# Tuning a nanobody against a DUF2283 protein

The starting design is a nanobody whose CDR2 lies across the strands of a DUF2283 domain-containing protein from Methanobacterium. CDR3 pairs its backbone with a target strand, and CDR1 makes contacts nearby. All structures and binding effects here come from computation, and none has been measured.

Target sequence: MKQDYDYLTDSLFLYSDEEYRYKKSVRITADVILDFDQDDVPVALELLNASKILHVKKSSLNEPVGLDMQICVGEDTIKLEGIFFISIHKKEIPKSLNKETPNRTNLTASGAHFATA

Starting nanobody: ELQLVESGGGLVQAGGSLTVSCAASGDISRFHRSGWSRQAPGKERELVAEIRTVGHTNYADTVKGRFTISRDNAKNTLYLQMNSLKPEDTAMYYCAAEDPALGGDPDTHWGQGTQVTVSG

Computed backbone of the complex, before any changes:
Amino acid sequence: MKQDYDYLTDSLFLYSDEEYRYKKSVRITADVILDFDQDDVPVALELLNASKILHVKKSSLNEPVGLDMQICVGEDTIKLEGIFFISIHKKEIPKSLNKETPNRTNLTASGAHFATA
Amino acid sequence: ELQLVESGGGLVQAGGSLTVSCAASGDISRFHRSGWSRQAPGKERELVAEIRTVGHTNYADTVKGRFTISRDNAKNTLYLQMNSLKPEDTAMYYCAAEDPALGGDPDTHWGQGTQVTVSG
Repeated sequence: MKQDYDYLTDSLFLYSDEEYRYKKSVRITADVILDFDQDDVPVALELLNASKILHVKKSSLNEPVGLDMQICVGEDTIKLEGIFFISIHKKEIPKSLNKETPNRTNLTASGAHFATA
Repeated sequence: ELQLVESGGGLVQAGGSLTVSCAASGDISRFHRSGWSRQAPGKERELVAEIRTVGHTNYADTVKGRFTISRDNAKNTLYLQMNSLKPEDTAMYYCAAEDPALGGDPDTHWGQGTQVTVSG
């Protein structure tokens, strides 16, 4: 996955390495947004207030983060479960992020595994 | 309610340049995505360019290298700089901002459009 971090807005955007045709976005929480492609497959994750929700300094997010996250779109629930790996003083520190919301969309049931190389 | 007003459309000769603007009534940086779509007569509306809160941009293949989207958050204004215009760029250009709902389908706010006509 590719990533962009904007220090001024504290926004972290992680997205597929392959080209995809964007369809729509869904908020999982106020600060966690998923993007879906035309086949209703999750393709990107955006964190607003990223340093706060990951409990790190903004400067730590200027370095590329690792990600290992499972996304499940079920009939009743959209769920993210996984870990960010943040480089702090040249050590990888795991930061858990587990969020879910009721599924009030017409998305087809799907899933994705977001991982960095 | 967010309101979007496009301006700057007009008639331009092929090979020419034009900038269209979109003024927002509120803080456009709060929308995770904003951008431009276009619709030519008898065709479906297509995405032209988008910009995210983080500043990441995407372009339709048909405009890559010719069009540039930008945002001025202090003025709540989106811009689309269109260079090397072709007759096939003739369309109504719509500004949009997307507000994704919690667990639900997003609401897209649209402007009224501004006509761009490329002759020649």

Numbering runs sequentially along each chain, with no antibody scheme. Every change is to the binder, and each trial is compared with the parent, the best design up to that point.

## CDR1, CDR2 and the CDR3 prolines

With R33V+H56N in CDR1 and CDR2, the binder is predicted to underperform the parent. Its V33 still rests against target Y22, and its N56 keeps the hydrogen bond to target D4 but loses target Y15. Binder R52 also loses its salt bridge to target E46. Reduced coverage by the smaller side chains may be responsible, though the two changes cannot be separated.

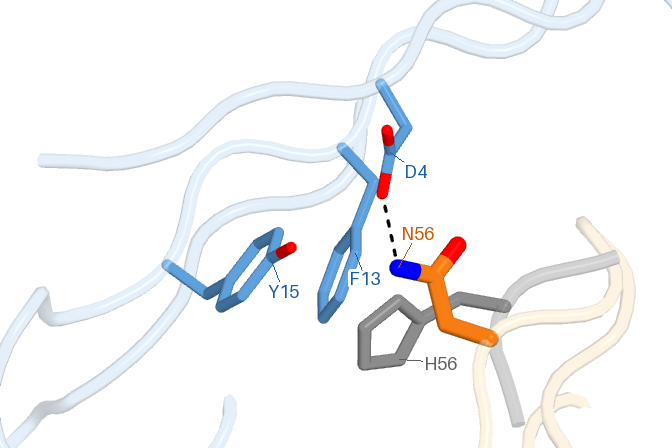
H56N beside target D4, F13 and Y15, with the old side chain gray, the new one orange and target residues blue. Only one of the repeated predictions is pictured each time, with dashes for its possible hydrogen bonds; the description keeps to bonds found in a majority of the models.

Relative to the parent, R52S+P100D weakens the modelled association. In CDR2, serine gives up arginine's salt bridges to target D35 and E46. In CDR3, aspartate gains a salt bridge to target R27 but loses the backbone hydrogen bond to it, along with proline's packing against target S25, V26 and I33. Either change could account for the decline.

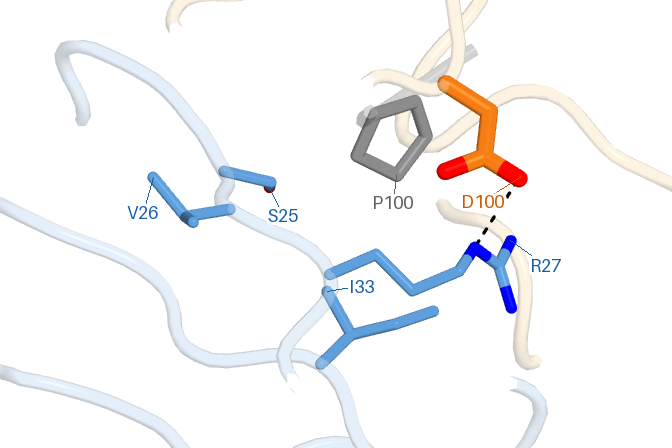
P100D with target S25, V26, R27 and I33.

Introducing P106A into CDR3 keeps predicted affinity about level. Alanine loses proline's contact with target K24, which suggests that this contact contributes little. The parent keeps its proline.

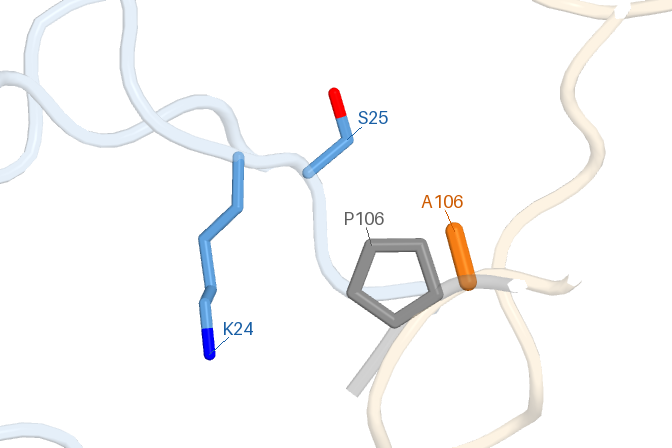
P106A near target K24 and S25.

With V54S in CDR2, the binder is predicted to outbind the parent. Valine touches target D4, Y5, D6, S11 and F13. Serine covers less, but its backbone hydrogen-bonds to target S11, while the backbone of binder T53 bonds to target T9. A smaller side chain probably lets the loop settle into hydrogen-bonding range. V54S is carried forward.

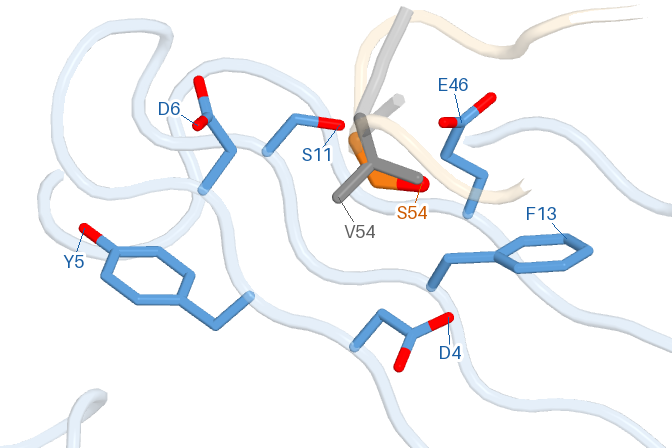
V54S among target D4, Y5, D6, S11, F13 and E46.

Compared with this new parent, R33I strengthens the computed association. Arginine leans on target Y22, whereas isoleucine only grazes target Y22 and S25, so its own contacts do not explain the gain. The benefit may be indirect: binder H32 trades target S25 for E46 and L48, and binder E50 now meets target Y22. R33I joins the parent.

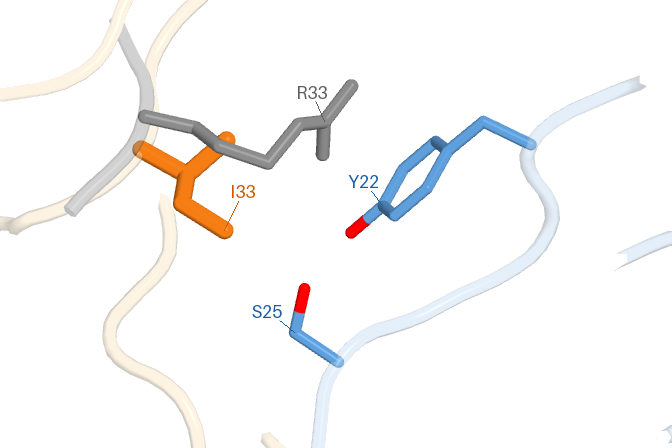
R33I beside target Y22 and S25.

## CDR3 and its neighboring target strands and loop

Introducing G104A leaves predicted affinity essentially unchanged. Glycine only brushes the target, while alanine rests against R104 in a target loop. The added contact brings no clear benefit, and the change is not kept.

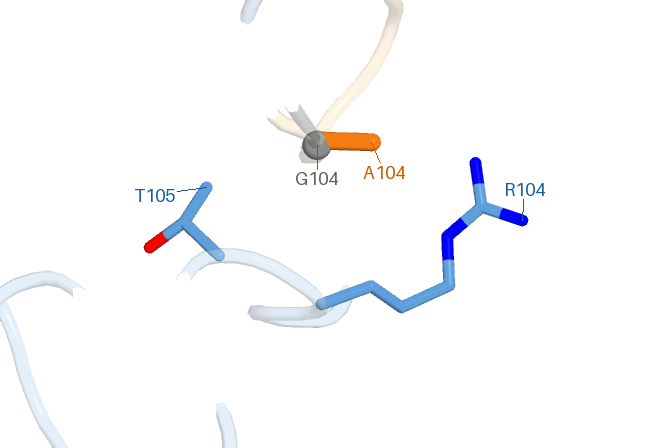
G104A near target R104 and T105.

With D105Y in place, the binder is predicted to fall far behind the parent. Aspartate forms a salt bridge with target K24, which a bulky, neutral tyrosine cannot reproduce. That is a plausible cause, but the variant's placement on the target is too uncertain to interpret its contacts.

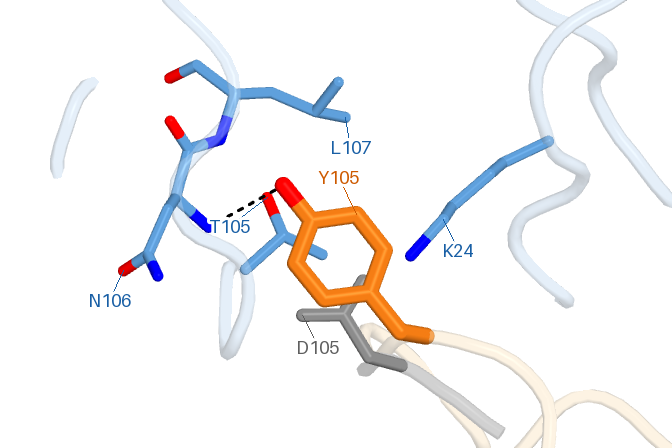
D105Y with target K24, T105, N106 and L107.

Relative to the parent, L102Q greatly weakens the modelled association. Leucine lies against target R27, I28 and T29. Glutamine instead hydrogen-bonds to target T101 and the backbone of target I28. A polar group must give up water to make such bonds, so they may be poor compensation for lost nonpolar packing. Leucine stays.

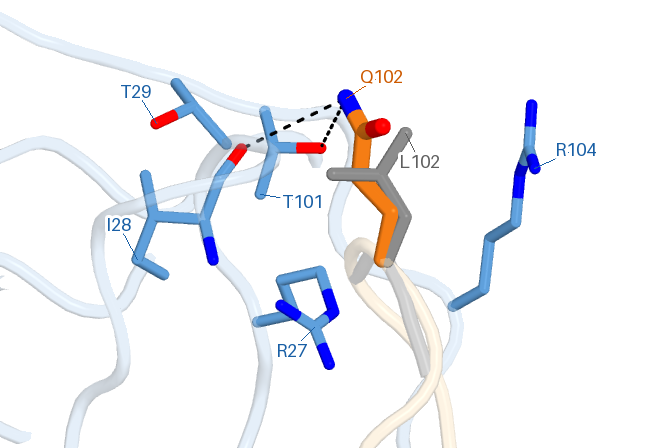
L102Q among target R27, I28, T29, T101 and R104.

## The CDR2 face and the CDR3 flank

Introducing E50F+G104N raises predicted affinity. In CDR2, phenylalanine keeps glutamate's contact with target Y22 and adds target F13, an aromatic patch that plausibly suits a ring better than a charge. In CDR3, asparagine settles against target R104. Alanine made a similar contact without benefit, which hints at E50F as the source, but neither change is tested alone. Both are carried forward.

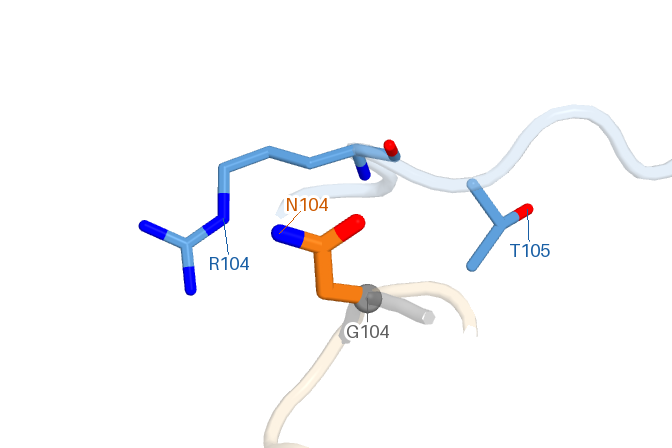
G104N beside target R104 and T105.

With S54I+N58G in CDR2, the binder is expected to bind far more weakly than the parent. Isoleucine touches target D6 and F13 but loses serine's hydrogen bonds to target T9, S11 and E46. Glycine loses asparagine's bond to target Y20, and the binder shifts on the target. Crowding and the missing bonds could both contribute.

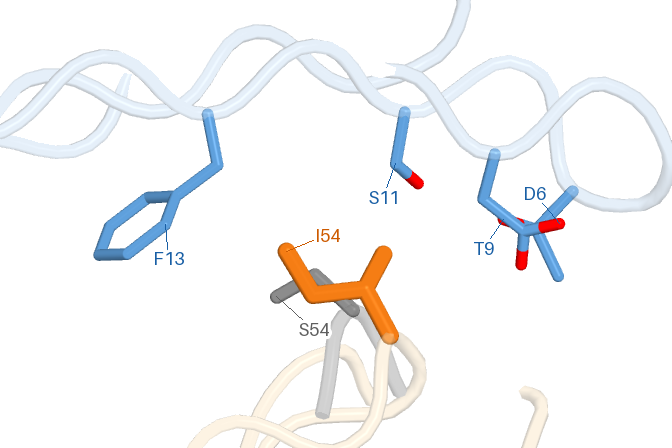
S54I with target D6, T9, S11 and F13, the old binder overlaid on the new pose.

Against the parent, D105P sharply weakens the computed association. This CDR3 aspartate pairs with target K24, touches target T105 and hydrogen-bonds to the backbone of target N106. Proline makes no lasting contact. Together with D105Y, this suggests that the site depends on the carboxylate, although proline may also distort the loop.

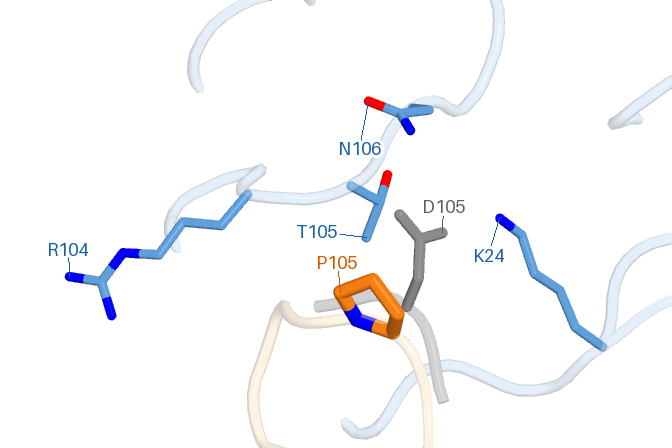
D105P near target K24, R104, T105 and N106.

Introducing A101E+N104G into CDR3 lowers predicted affinity by a wide margin. Binder position 101 loses its backbone pairing with target R27, and the restored glycine only skims target R104. Disturbed strand pairing is a reasonable explanation, but the reversion may share the blame.

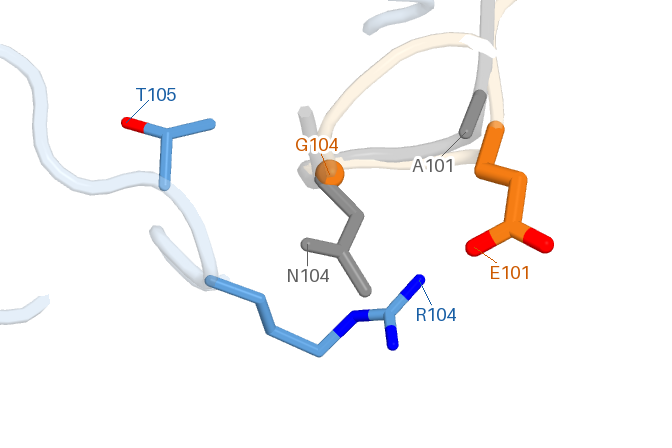
The A101E+N104G variant, with target R104 and T105 drawn.

## The tip of CDR2

With S54H in place, the binder is predicted to trail the parent by a long way. Histidine keeps a hydrogen bond to target E46 and touches target D6 and F13, yet the backbone bonds to target T9 and S11 disappear. So does the bond from binder N58 to target Y20. Polarity alone seems insufficient at this position.

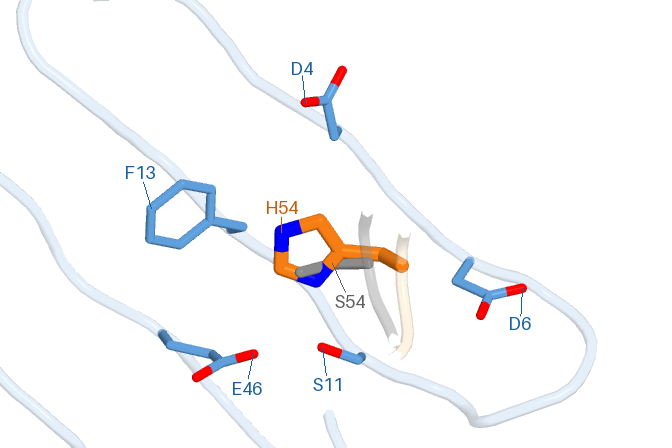
S54H with target D4, D6, S11, F13 and E46, the old binder overlaid on the new pose.

Relative to the parent, H56R leaves the modelled association about the same. Arginine forms salt bridges with target D4 and E46 and keeps hydrogen bonding to target S11, but gives up histidine's packing against target Y5 and D6. Charge pairing may roughly offset the lost fit. The parent retains histidine.

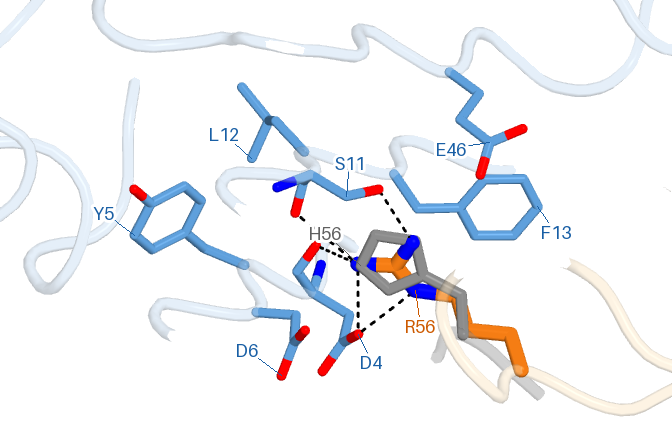
H56R among target D4, Y5, D6, S11, F13 and E46.

Introducing S54L greatly lowers predicted affinity. Leucine contacts target D6 and S11 but makes none of serine's hydrogen bonds, and binder N58 again loses target Y20. As with valine, isoleucine and histidine, the extra bulk probably keeps the loop's backbone from seating properly.

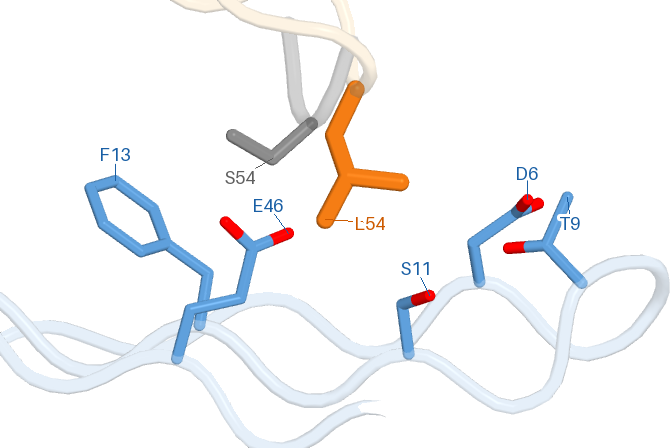
S54L with target D6, T9, S11, F13 and E46, the old binder overlaid on the new pose.

## The CDR3 backbone

With G103W in place, the binder is predicted to bind much less well than the parent. Glycine forms backbone-to-backbone hydrogen bonds with target R27 and R104. Tryptophan holds no stable contact, and the binder changes position. The site probably needs glycine's small size or its freedom to adopt unusual backbone angles.

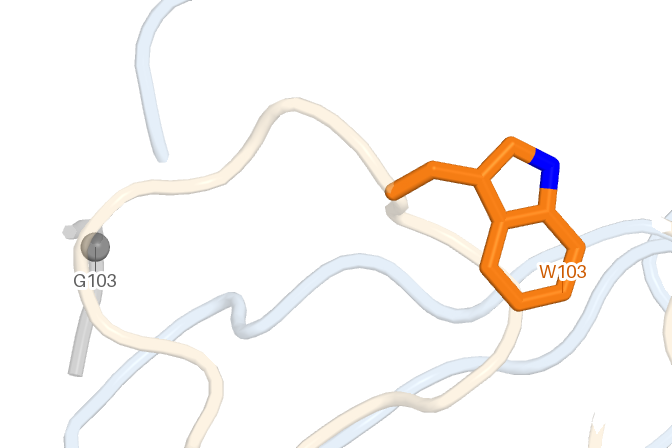
G103W, with the old binder overlaid on the new pose and no target residue close enough to draw.

Compared with the parent, I33T+G103L greatly weakens the computed association. Leucine loses the same backbone bonds, threonine loses isoleucine's faint contacts in CDR1, and the binder again shifts. The resemblance to G103W points toward the missing glycine, although I33T may contribute.

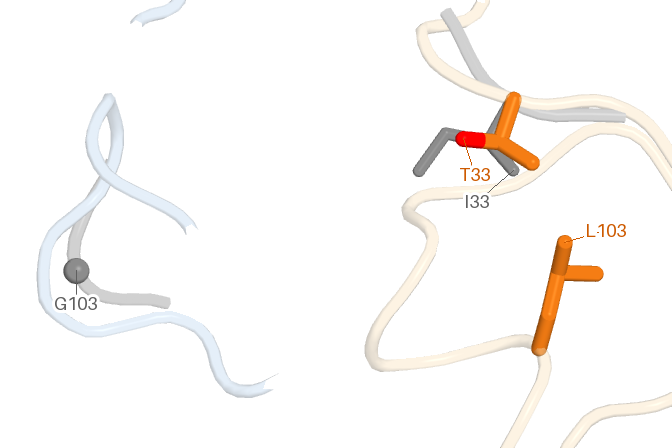
I33T+G103L, with the old binder overlaid on the new pose and no target residue close enough to draw.

## What the target wants across the interface

The best design carries R33I+E50F+V54S+G104N. It is predicted to bind far better than the starting nanobody, and its interface is modelled with confidence.

Final nanobody: ELQLVESGGGLVQAGGSLTVSCAASGDISRFHISGWSRQAPGKERELVAFIRTSGHTNYADTVKGRFTISRDNAKNTLYLQMNSLKPEDTAMYYCAAEDPALGNDPDTHWGQGTQVTVSG

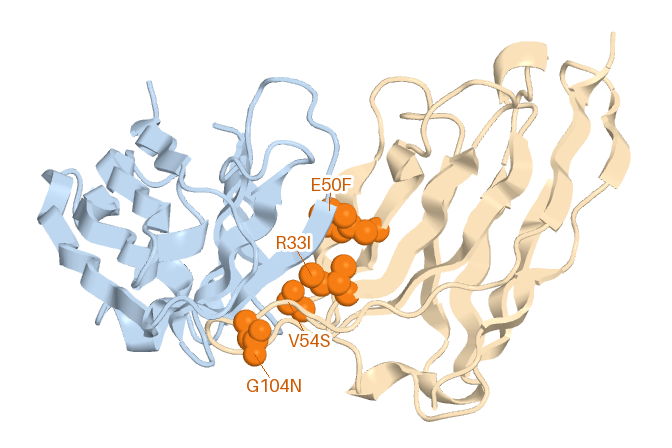
The final complex, with the target pale blue, the binder pale orange and side chains that differ from the start as orange spheres.

In CDR2, the predictions favor a small serine at 54, which lets the backbone reach target T9 and S11. They support keeping binder R52 against target D35 and E46, and accept histidine or arginine at 56 near target D4. An aromatic residue at 50 appears to suit target F13 and Y22, though its benefit is seen only alongside G104N. In CDR1, they prefer isoleucine to arginine at 33, perhaps through its effect on neighbors.

In CDR3, they favor preserving the backbone bonds from binder P100, A101 and G103 to target R27, with a nonpolar leucine at 102 and an aspartate at 105 facing target K24. Binder positions 104 and 106 tolerate alanine. The changes to avoid are added bulk at 54 or 103, a polar replacement at 102 and loss of the acid at 105. In these models, new side-chain contacts do not make up for lost backbone hydrogen bonds.